Biochemist: How does a binder hold a surface that is greasy in one patch and charged in the next, with acids and bases side by side? Apolar side chains suit the first, but each charged group needs a partner of the right sign. The target is the EthD protein from Bordetella ansorpii, and the binder is a 91-residue minibinder.
Target sequence: MIKHISLINRHQNESVADFRAYWLNVHSQLVKGALPGLRKYVANFPVDVSDSEPLASGRHLSCDAIVELHFDSLDALKAAIRSPDWQSEKRKASSARLMELSLNQYMIAEEVSISLDA
Starting binder: QTKSQLFNEIMKEVLDVIDVVEKKNKKLRAAAEAGEESSEAVAAAIAENNQKVVDIARQAEEYISQIADDDGANRLKSVLRSLREKFSKHQ

The predicted pose of the binder on its target:
């Protein structure tokens, strides 16, 4: 399983609620239809834990969301990115509405499941 | 029924027009490549189609300006201006 993992940020002065609403109600429908071979689509939104004791060592990530797009292979991911629907002006306009593209960071990762069985 | 919901519906309408125009233009370019239509006729038809995106984006900007003047409205208008500039150029 190959994952495209993106750290994305909302536009300056946009509320988190508006960012999430556009993503979940408009943008996500485009993404579902634009990536042939997409196996799983996950949005990870930060949870506010500022009132809690530290839950891990290090610093919190400062992005507004982490996006996961799952594919069977790197070749499947490459084919999906090259698809006409992903490269369309419609999808690009929607991405520009959702996020500050200049702040995007991403990685391509191999998923390795570690069994919790004893 | 919120202002945010209204902005999202406006954006969906603009995206729908872009989708229709892109599909029509793809067919027109294919017809020119196959020799079924002249390059001049296809360029004119593409320009007419692209104008539909320019027009809906302009109408959306005008409407948003009538109902709001906050950061959300200005941000959406900026996206719409960028689309008008992009589709004003002939391909």
């Amino acid at each position: 399983m190959i994952k495209h993992i993106s750290l994305i940020n909302r536009h300056q002065n946009e509320s988190v609620a508006d960012f999430r609403a556009y993503w979940l109600n408009v943008h996500s429908q485009l993404v579902k239809g634009a990536l042939p071979g997409l196996r799983k689509y996950v949005a990870n939104f930060p949870v506010d834990v500022s009132d809690s004791e530290p839950l891990a060592s290090g610093r919190h990530l400062s992005c507004d969301a982490i996006v996961e797009l799952h594919f069977d292979s790197l070749d499947a991911l490459k084919a999906a990115i090259r698809s006409p629907d992903w490269q369309s002006e419609k999808r690009k306009a929607s991405s520009a509405r959702l996020m500050e593209l200049s702040l995007n960071q991403y990685m391509i990762a191999e998923e390795v499941s570690i069994s919790l069985d004893a | 029924q919120t202002k945010s919901q209204l902005f999202n519906e406006i954006m969906k309408e603009v995206l729908d027009v872009i989708d229709v125009v892109e599909k029509k233009n793809k067919k027109l370019r294919a017809a020119a490549e196959a020799g079924e239509e002249s390059s001049e006729a296809v360029a004119a038809a593409i320009a007419e189609n692209n104008q539909k995106v320019v027009d809906i984006a302009r109408q959306a900007e005008e409407y948003i300006s009538q109902i709001a003047d906050d950061d959300g409205a200005n941000r959406l208008k900026s996206v719409l201006r960028s689309l008008r500039e992009k589709f004003s150029k002939h391909q």

Structural biologist: The target's helices offer A21, V26, L30 and A93 as apolar ground, with D18, D85, E89, K90 and R97 as charges around it. A loop, H11 to E14, forms one edge. The binder answers with helices 1 and 3. On helix 1, L15 rests against the target's K90 and S94, D19 pairs with K90, and E22 hydrogen-bonds to the backbone of E89 and K90. Both the structures and the verdicts on binding here are computed from predicted complexes; none is measured.

Biochemist: Take N8F with R75Y. N8 sits on helix 1 against the target's Y22 and V26; R75 is on helix 3, by the loop. Would you classify the pair as enhancing, neutral or detrimental?

Structural biologist: Detrimental, by a large predicted margin, so the incumbent stays. In the incumbent, R75 touches the target's H11 and E14 and hydrogen-bonds to the backbone of Q12. The variant's modelled pose is too uncertain to show what F8 and Y75 do instead, so the contacts don't explain the drop or divide the blame.

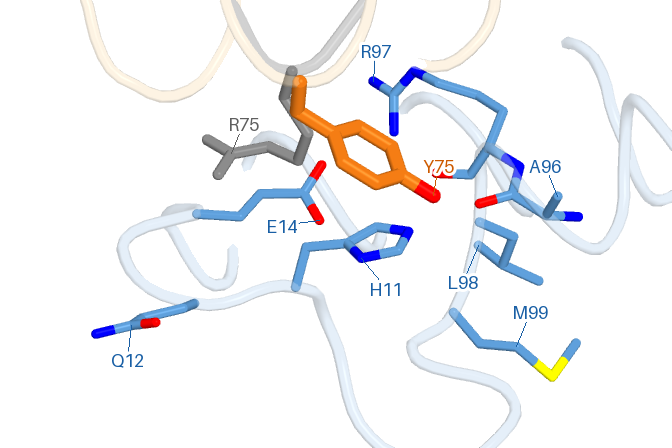
Close-up of R75Y laid onto the earlier design's pose, with the old side chain gray, the new one orange and the target's residues, among them H11, Q12 and E14, in blue. Dashes in these pictures mark polar contacts in a single prediction; only those that persist from model to model count as bonds in the text.

Biochemist: Next, K26R with D71A. K26 is on helix 1 with no lasting contact to the target; D71, on helix 3, lies against the target's N13. What do these edits do to the strength of the complex?

Structural biologist: They strengthen it greatly, according to the prediction, and both carry forward into a new incumbent. R26 now forms a salt bridge with the target's D85 and reaches P84, including a hydrogen bond to its backbone. A71 keeps only a faint touch on N13. A positive side chain meeting an acid is a likely source of the gain, though D71A comes along and the two are never separated.

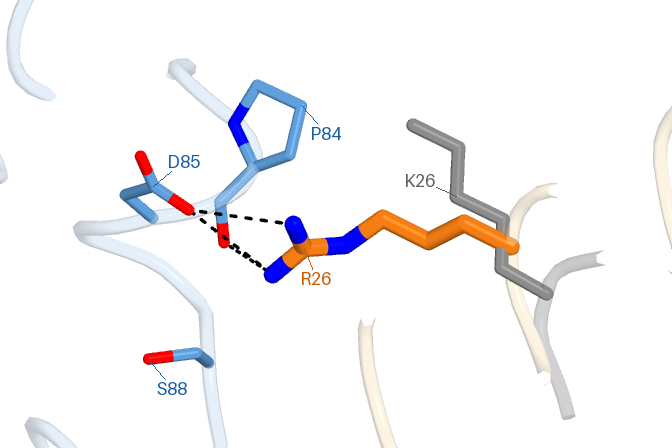
Close-up of K26R beside the target's P84, D85 and S88.

Biochemist: E22Y with L83Y puts a tyrosine on each of the two contacting helices. Should I prioritize it when choosing binders to make?

Structural biologist: No, deprioritize it; predicted binding falls a long way, and the incumbent stands. Y22 still touches the target's S88 and E89, but the hydrogen bonds E22 made to the backbone of E89 and K90 are gone. Y83 keeps its place against the target's A93 and adds a hydrogen bond to its backbone. Elsewhere, D19 loses its salt bridge with K90 while D16 gains one, and R26 lets go of P84. The lost E22 bonds may matter most, but the edits are not separated.

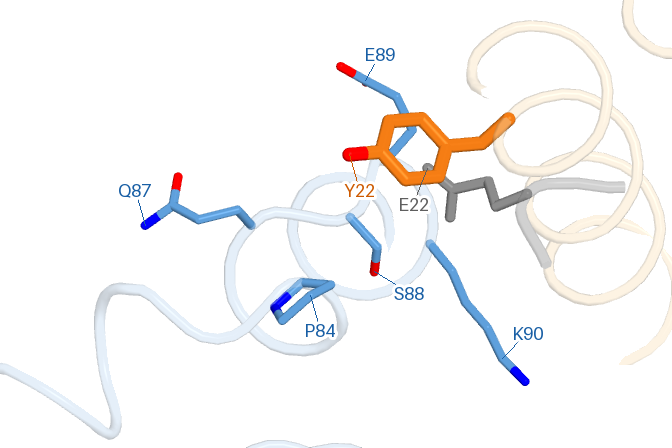
Close-up of E22Y near the target's S88, E89 and K90.

Biochemist: Same position, different chemistry: E22M, now with L76Y on helix 3, where L76 only grazes the target's R97. A gain or a loss?

Structural biologist: A loss, a plain one by prediction, and the incumbent is kept. Y76 does well on paper, lying against the target's Y22 and R97 and hydrogen-bonding to R97. M22 touches S88 and K90 but makes none of E22's backbone hydrogen bonds. A likely reading is that an apolar side chain cannot replace those polar links, whatever Y76 adds.

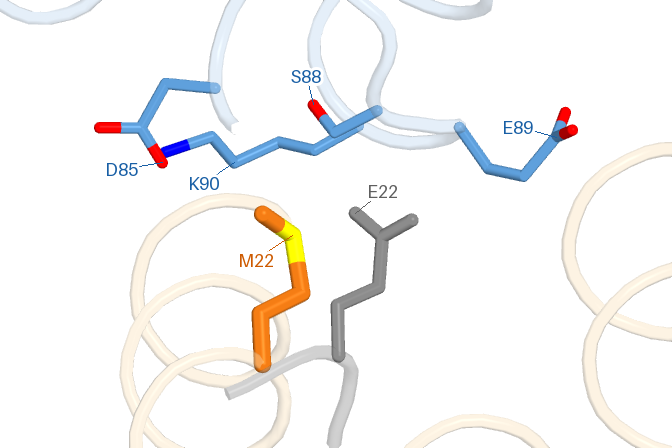
Close-up of E22M near the target's D85, S88, E89 and K90.

Biochemist: Now S4E with N8V, both on helix 1. S4 hydrogen-bonds to the target's D18. What would you expect the pair to do to binding, if anything?

Structural biologist: Probably weaken it, and by a lot in the prediction; neither edit is adopted. E4 sets a negative charge close to the target's D18, also negative, and repulsion there is a reasonable suspect. V8 makes only slight contact with the target's Y22 and V26, which N8 held more firmly. Either edit could be responsible.

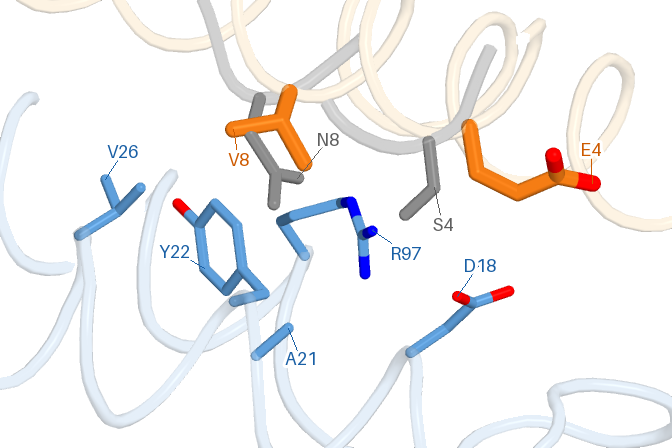
Close-up of S4E and N8V near the target's D18, Y22 and V26.

Biochemist: L15I, D19N and R75H come together. How do you classify the trio: enhancing, neutral or detrimental?

Structural biologist: Detrimental, with a large predicted loss, so the incumbent remains. I15 leaves the target's K90 and S94 for L30. N19 still hydrogen-bonds to K90, but without a charge it cannot keep the salt bridge. H75 swaps the bond to the Q12 backbone for one to H11 and one to the A96 backbone, and touches R97. The missing charge pair is a plausible cause, not an isolated one.

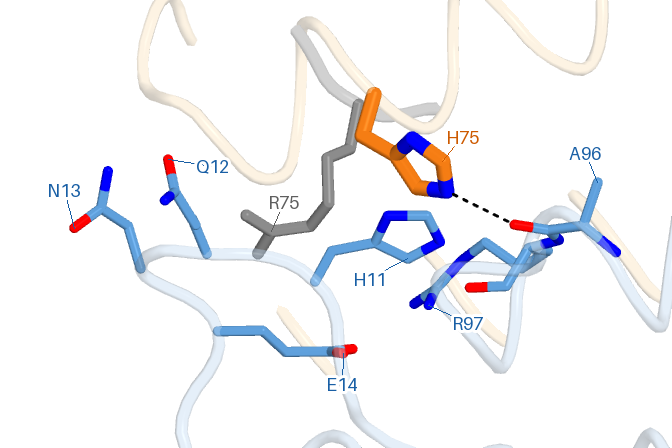
Close-up of R75H near the target's H11, Q12, A96 and R97.

Biochemist: E37I with A60Q moves away from the interface: E37 is in a loop and A60 on helix 2. What happens to the strength of the complex?

Structural biologist: Nothing notable is predicted, and the incumbent stays as it is. Neither position has a lasting contact with the target before or after the edit, which probably explains the flat result.

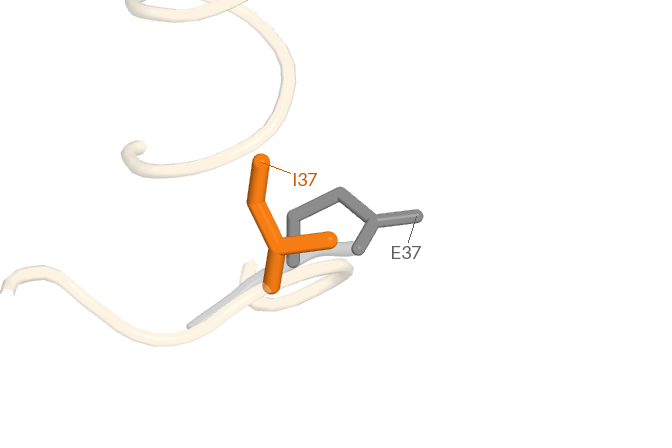
Close-up of E37I, with no target residue close enough to be drawn.

Biochemist: L15Y, R75K and L76A: one larger side chain and two trimmed ones. Does this variant deserve priority?

Structural biologist: No, pass over it; binding is predicted to fall steeply, and nothing carries over. Y15 actually gains contacts, reaching the target's V26 and L30 as well as K90 and S94, with a hydrogen bond to Y22. But the binder's M11 loses the target's Y22 and A93, perhaps because the bulkier tyrosine disturbs its surroundings. K75 keeps H11 but loses E14 and the hydrogen bond to the Q12 backbone. A76 grazes R97 much as L76 does.

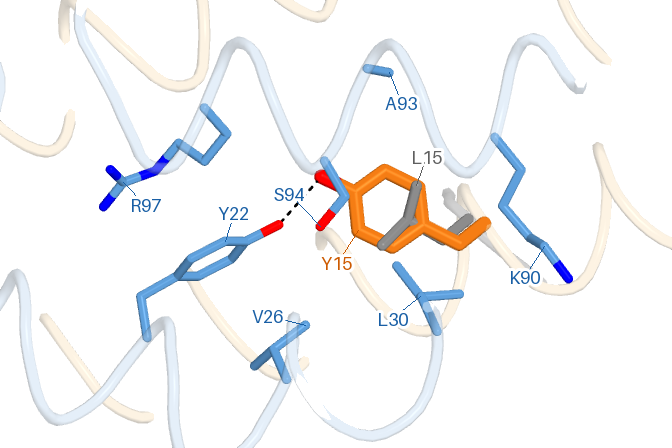
Close-up of L15Y near the target's Y22, V26, L30, K90 and S94.

Biochemist: S4I, L15A and L76W change three contact positions at once. Would that be a gain or a loss for binding?

Structural biologist: A loss, and a large one by prediction; the incumbent holds. The model does not settle on a trustworthy pose, so there are no new contacts to interpret. What is given up is clear enough: S4's hydrogen bond to the target's D18 and L15's hold on K90 and S94. Which edit does the harm is not.

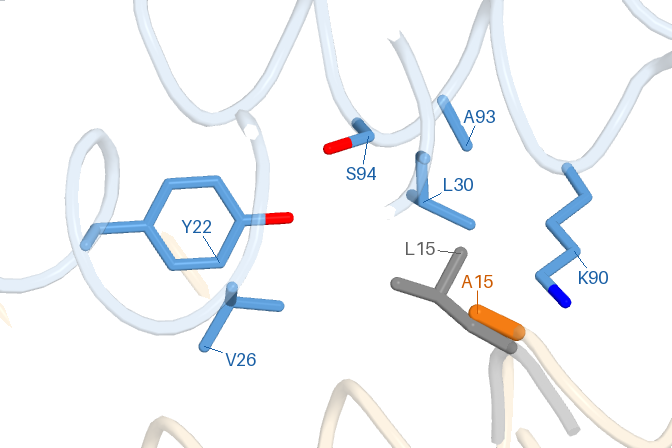
Close-up of L15A near the target's V26, L30, K90 and S94.

Biochemist: S4N, E22R and F87L next. F87 is on helix 3, against the target's E89. What would you expect here?

Structural biologist: Probably much weaker binding, on the prediction, so these edits are dropped. Again no reliable pose emerges, and the contacts cannot say why. E22R does reverse the charge at a position that bonds to the target's backbone at E89 and K90, and a positive charge near K90 could be unwelcome, but that is only an inference.

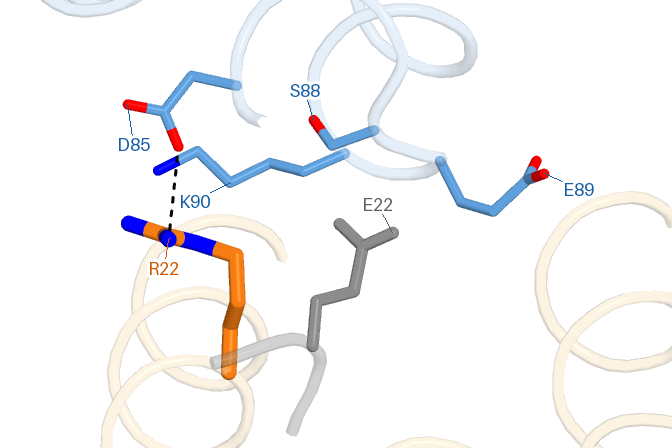
Close-up of E22R near the target's D85, S88, E89 and K90.

Biochemist: F7Y, Y63R and R75I: F7 on helix 1 and Y63 on helix 2 don't contact the target, while R75 does. Enhancing, neutral or detrimental?

Structural biologist: Enhancing, a plain predicted improvement, and all three edits carry forward into the new incumbent. I75 gives up the hydrogen bond to the Q12 backbone, yet stays against the target's H11 and E14 and adds R97. L76 now touches R97 too, and V79 reaches A93. More apolar contact may outweigh the lost bond. Y7 and R63 still don't meet the target, but their share in the gain is untested.

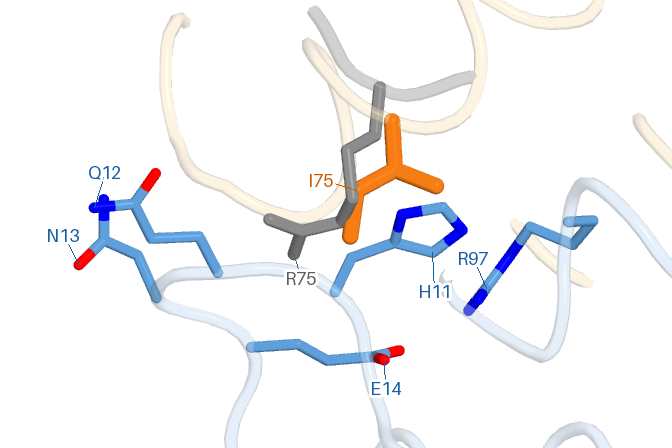
Close-up of R75I near the target's H11, E14 and R97.

Biochemist: V79L with K86E, both on helix 3. V79 lies over the target's A93, A96 and R97, and K86 forms a salt bridge with E89. How does the complex fare?

Structural biologist: It weakens plainly in the prediction, and the incumbent is unchanged. E86 faces the target's E89 with the same charge, so a salt bridge becomes a likely repulsion. L79, though larger, keeps only R97. R26 also loses P84 and D85, so the damage is spread out.

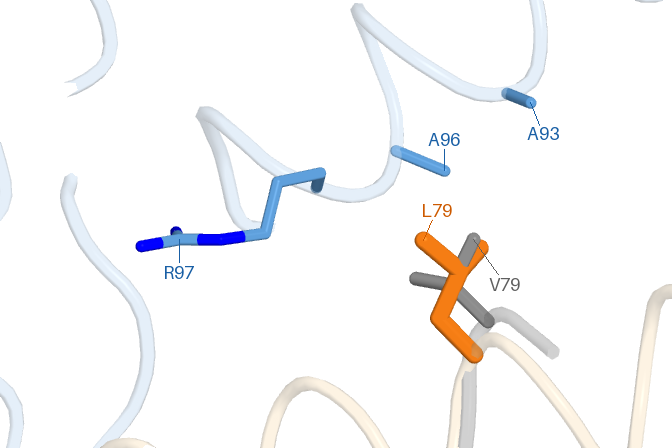
Close-up of V79L near the target's A93, A96 and R97.

Biochemist: S4A, K86V and F87L strip out polar, charged and aromatic groups in turn. Should I prioritize this one?

Structural biologist: No, leave it low on the list; predicted binding falls plainly, and the incumbent stays. A4 has no hydrogen bond to the target's D18, and V86 and L87 each make only marginal contact with E89. V86 has no charge to pair with that acid, a probable part of the loss, though all three positions give something up.

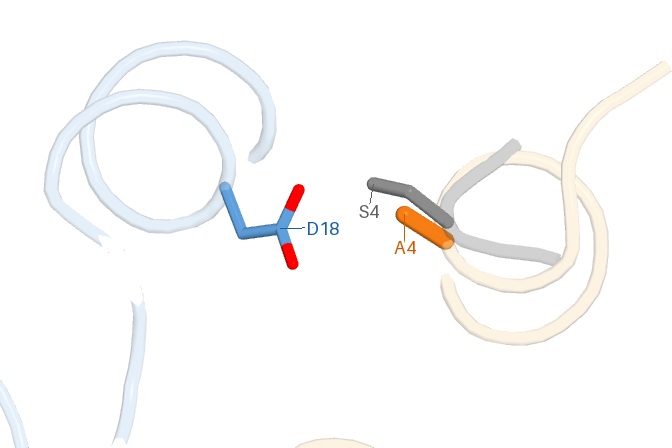
Close-up of S4A near the target's D18.

Biochemist: S4L with F87T makes one end greasier and the other more polar. Gain or loss?

Structural biologist: A loss, predicted to be large, so neither edit is kept. L4 does settle against the target's D18 and A21, but a leucine side chain cannot hydrogen-bond to D18 as S4 does. T87 loses touch with the target altogether, and R26 no longer reaches P84. The two edits can't be told apart.

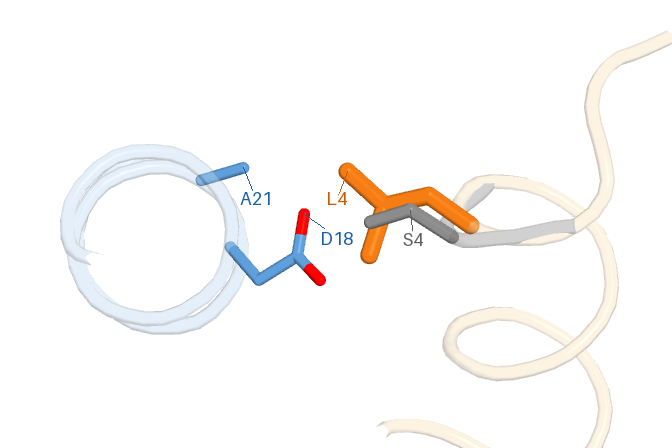
Close-up of S4L near the target's D18 and A21.

Biochemist: L15Q, D19Q and E22L rework the middle of helix 1. What would you expect them to do to binding?

Structural biologist: Probably weaken it severely, by the prediction, and the incumbent is retained. The pose is not dependable, so the new side chains can't be placed. The edits do remove both acids that engage the target's K90 region, a plausible reason for the fall, alongside the loss of L15.

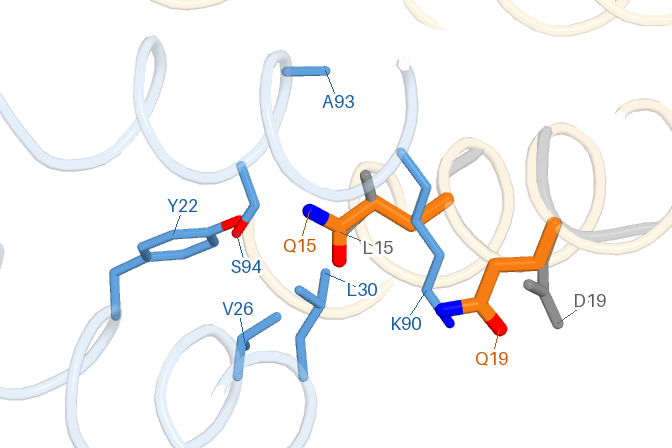
Close-up of L15Q and D19Q laid onto the earlier design's pose, near the target's V26, L30, K90 and S94.

Biochemist: And L15A, I18E and E22Q? I18 lies against the target's E89 and K90. Classify it.

Structural biologist: Detrimental, with another large predicted drop, so the incumbent is not replaced. There is no firm pose to read. I18E does bring a negative charge to a position beside the target's E89, which may hurt, but L15A and E22Q change at the same time.

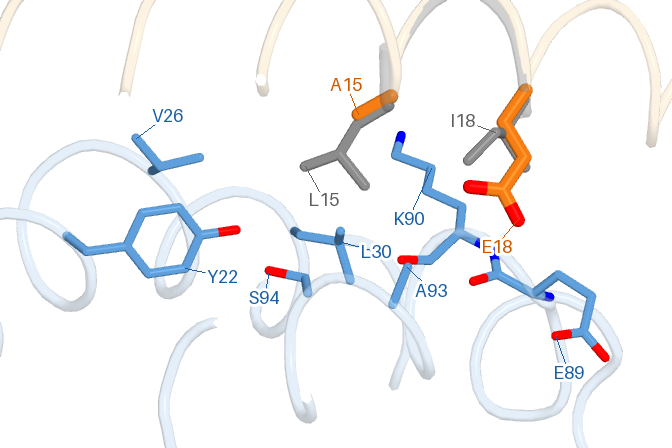
Close-up of L15A and I18E laid onto the earlier design's pose, near the target's L30, E89, K90 and S94.

Biochemist: So which design stands at the end?

Structural biologist: The one carrying K26R, D71A, F7Y, Y63R and R75I. It is predicted to bind far more strongly than the start, with a confidently modelled interface.
Final binder: QTKSQLYNEIMKEVLDVIDVVEKKNRKLRAAAEAGEESSEAVAAAIAENNQKVVDIARQAEERISQIADDAGANILKSVLRSLREKFSKHQ

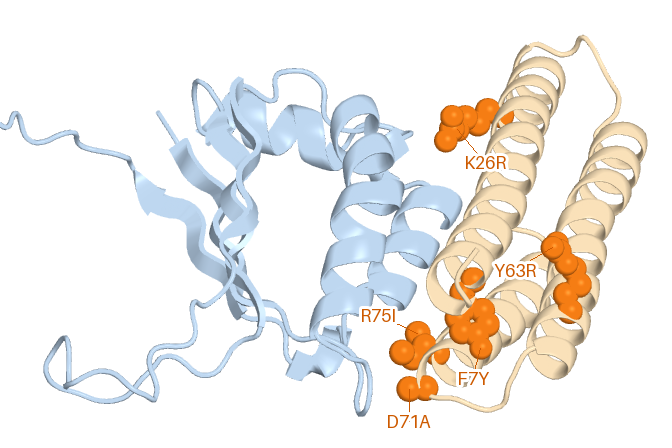
The whole final complex, with the target pale blue, the binder pale orange and the side chains that differ from the start shown as orange spheres.

Biochemist: What does this target want from a binder, then?

Structural biologist: The predictions favor a helix 1 that mixes polar and apolar side chains in a set order. Position 4 suits a small hydroxyl side chain that hydrogen-bonds to the target's D18. Position 8 suits asparagine, against Y22 and V26. Position 15 suits leucine, and 18 an apolar side chain such as isoleucine. Positions 19 and 22 suit acids, one pairing with K90 and the other bonding to the backbone of E89 and K90. Position 26 suits arginine, facing D85 and P84.

Biochemist: And helix 3?

Structural biologist: Mostly apolar side chains: isoleucine at 75, leucine at 76 and 83, valine at 79. Lysine at 86 and phenylalanine at 87 both meet E89. Position 71 appears to tolerate alanine.

Biochemist: What should a designer avoid?

Structural biologist: Acids facing the target's D18 or E89, and the loss of the acids at 19 and 22. Don't judge by contact alone, either: Y15 and Y76 both gain contacts in variants predicted to be weaker. Keep the doubt as well. Every variant combines edits, so no single position is proven, even where several replacements, as at 4, 15 and 22, all sit in weaker variants.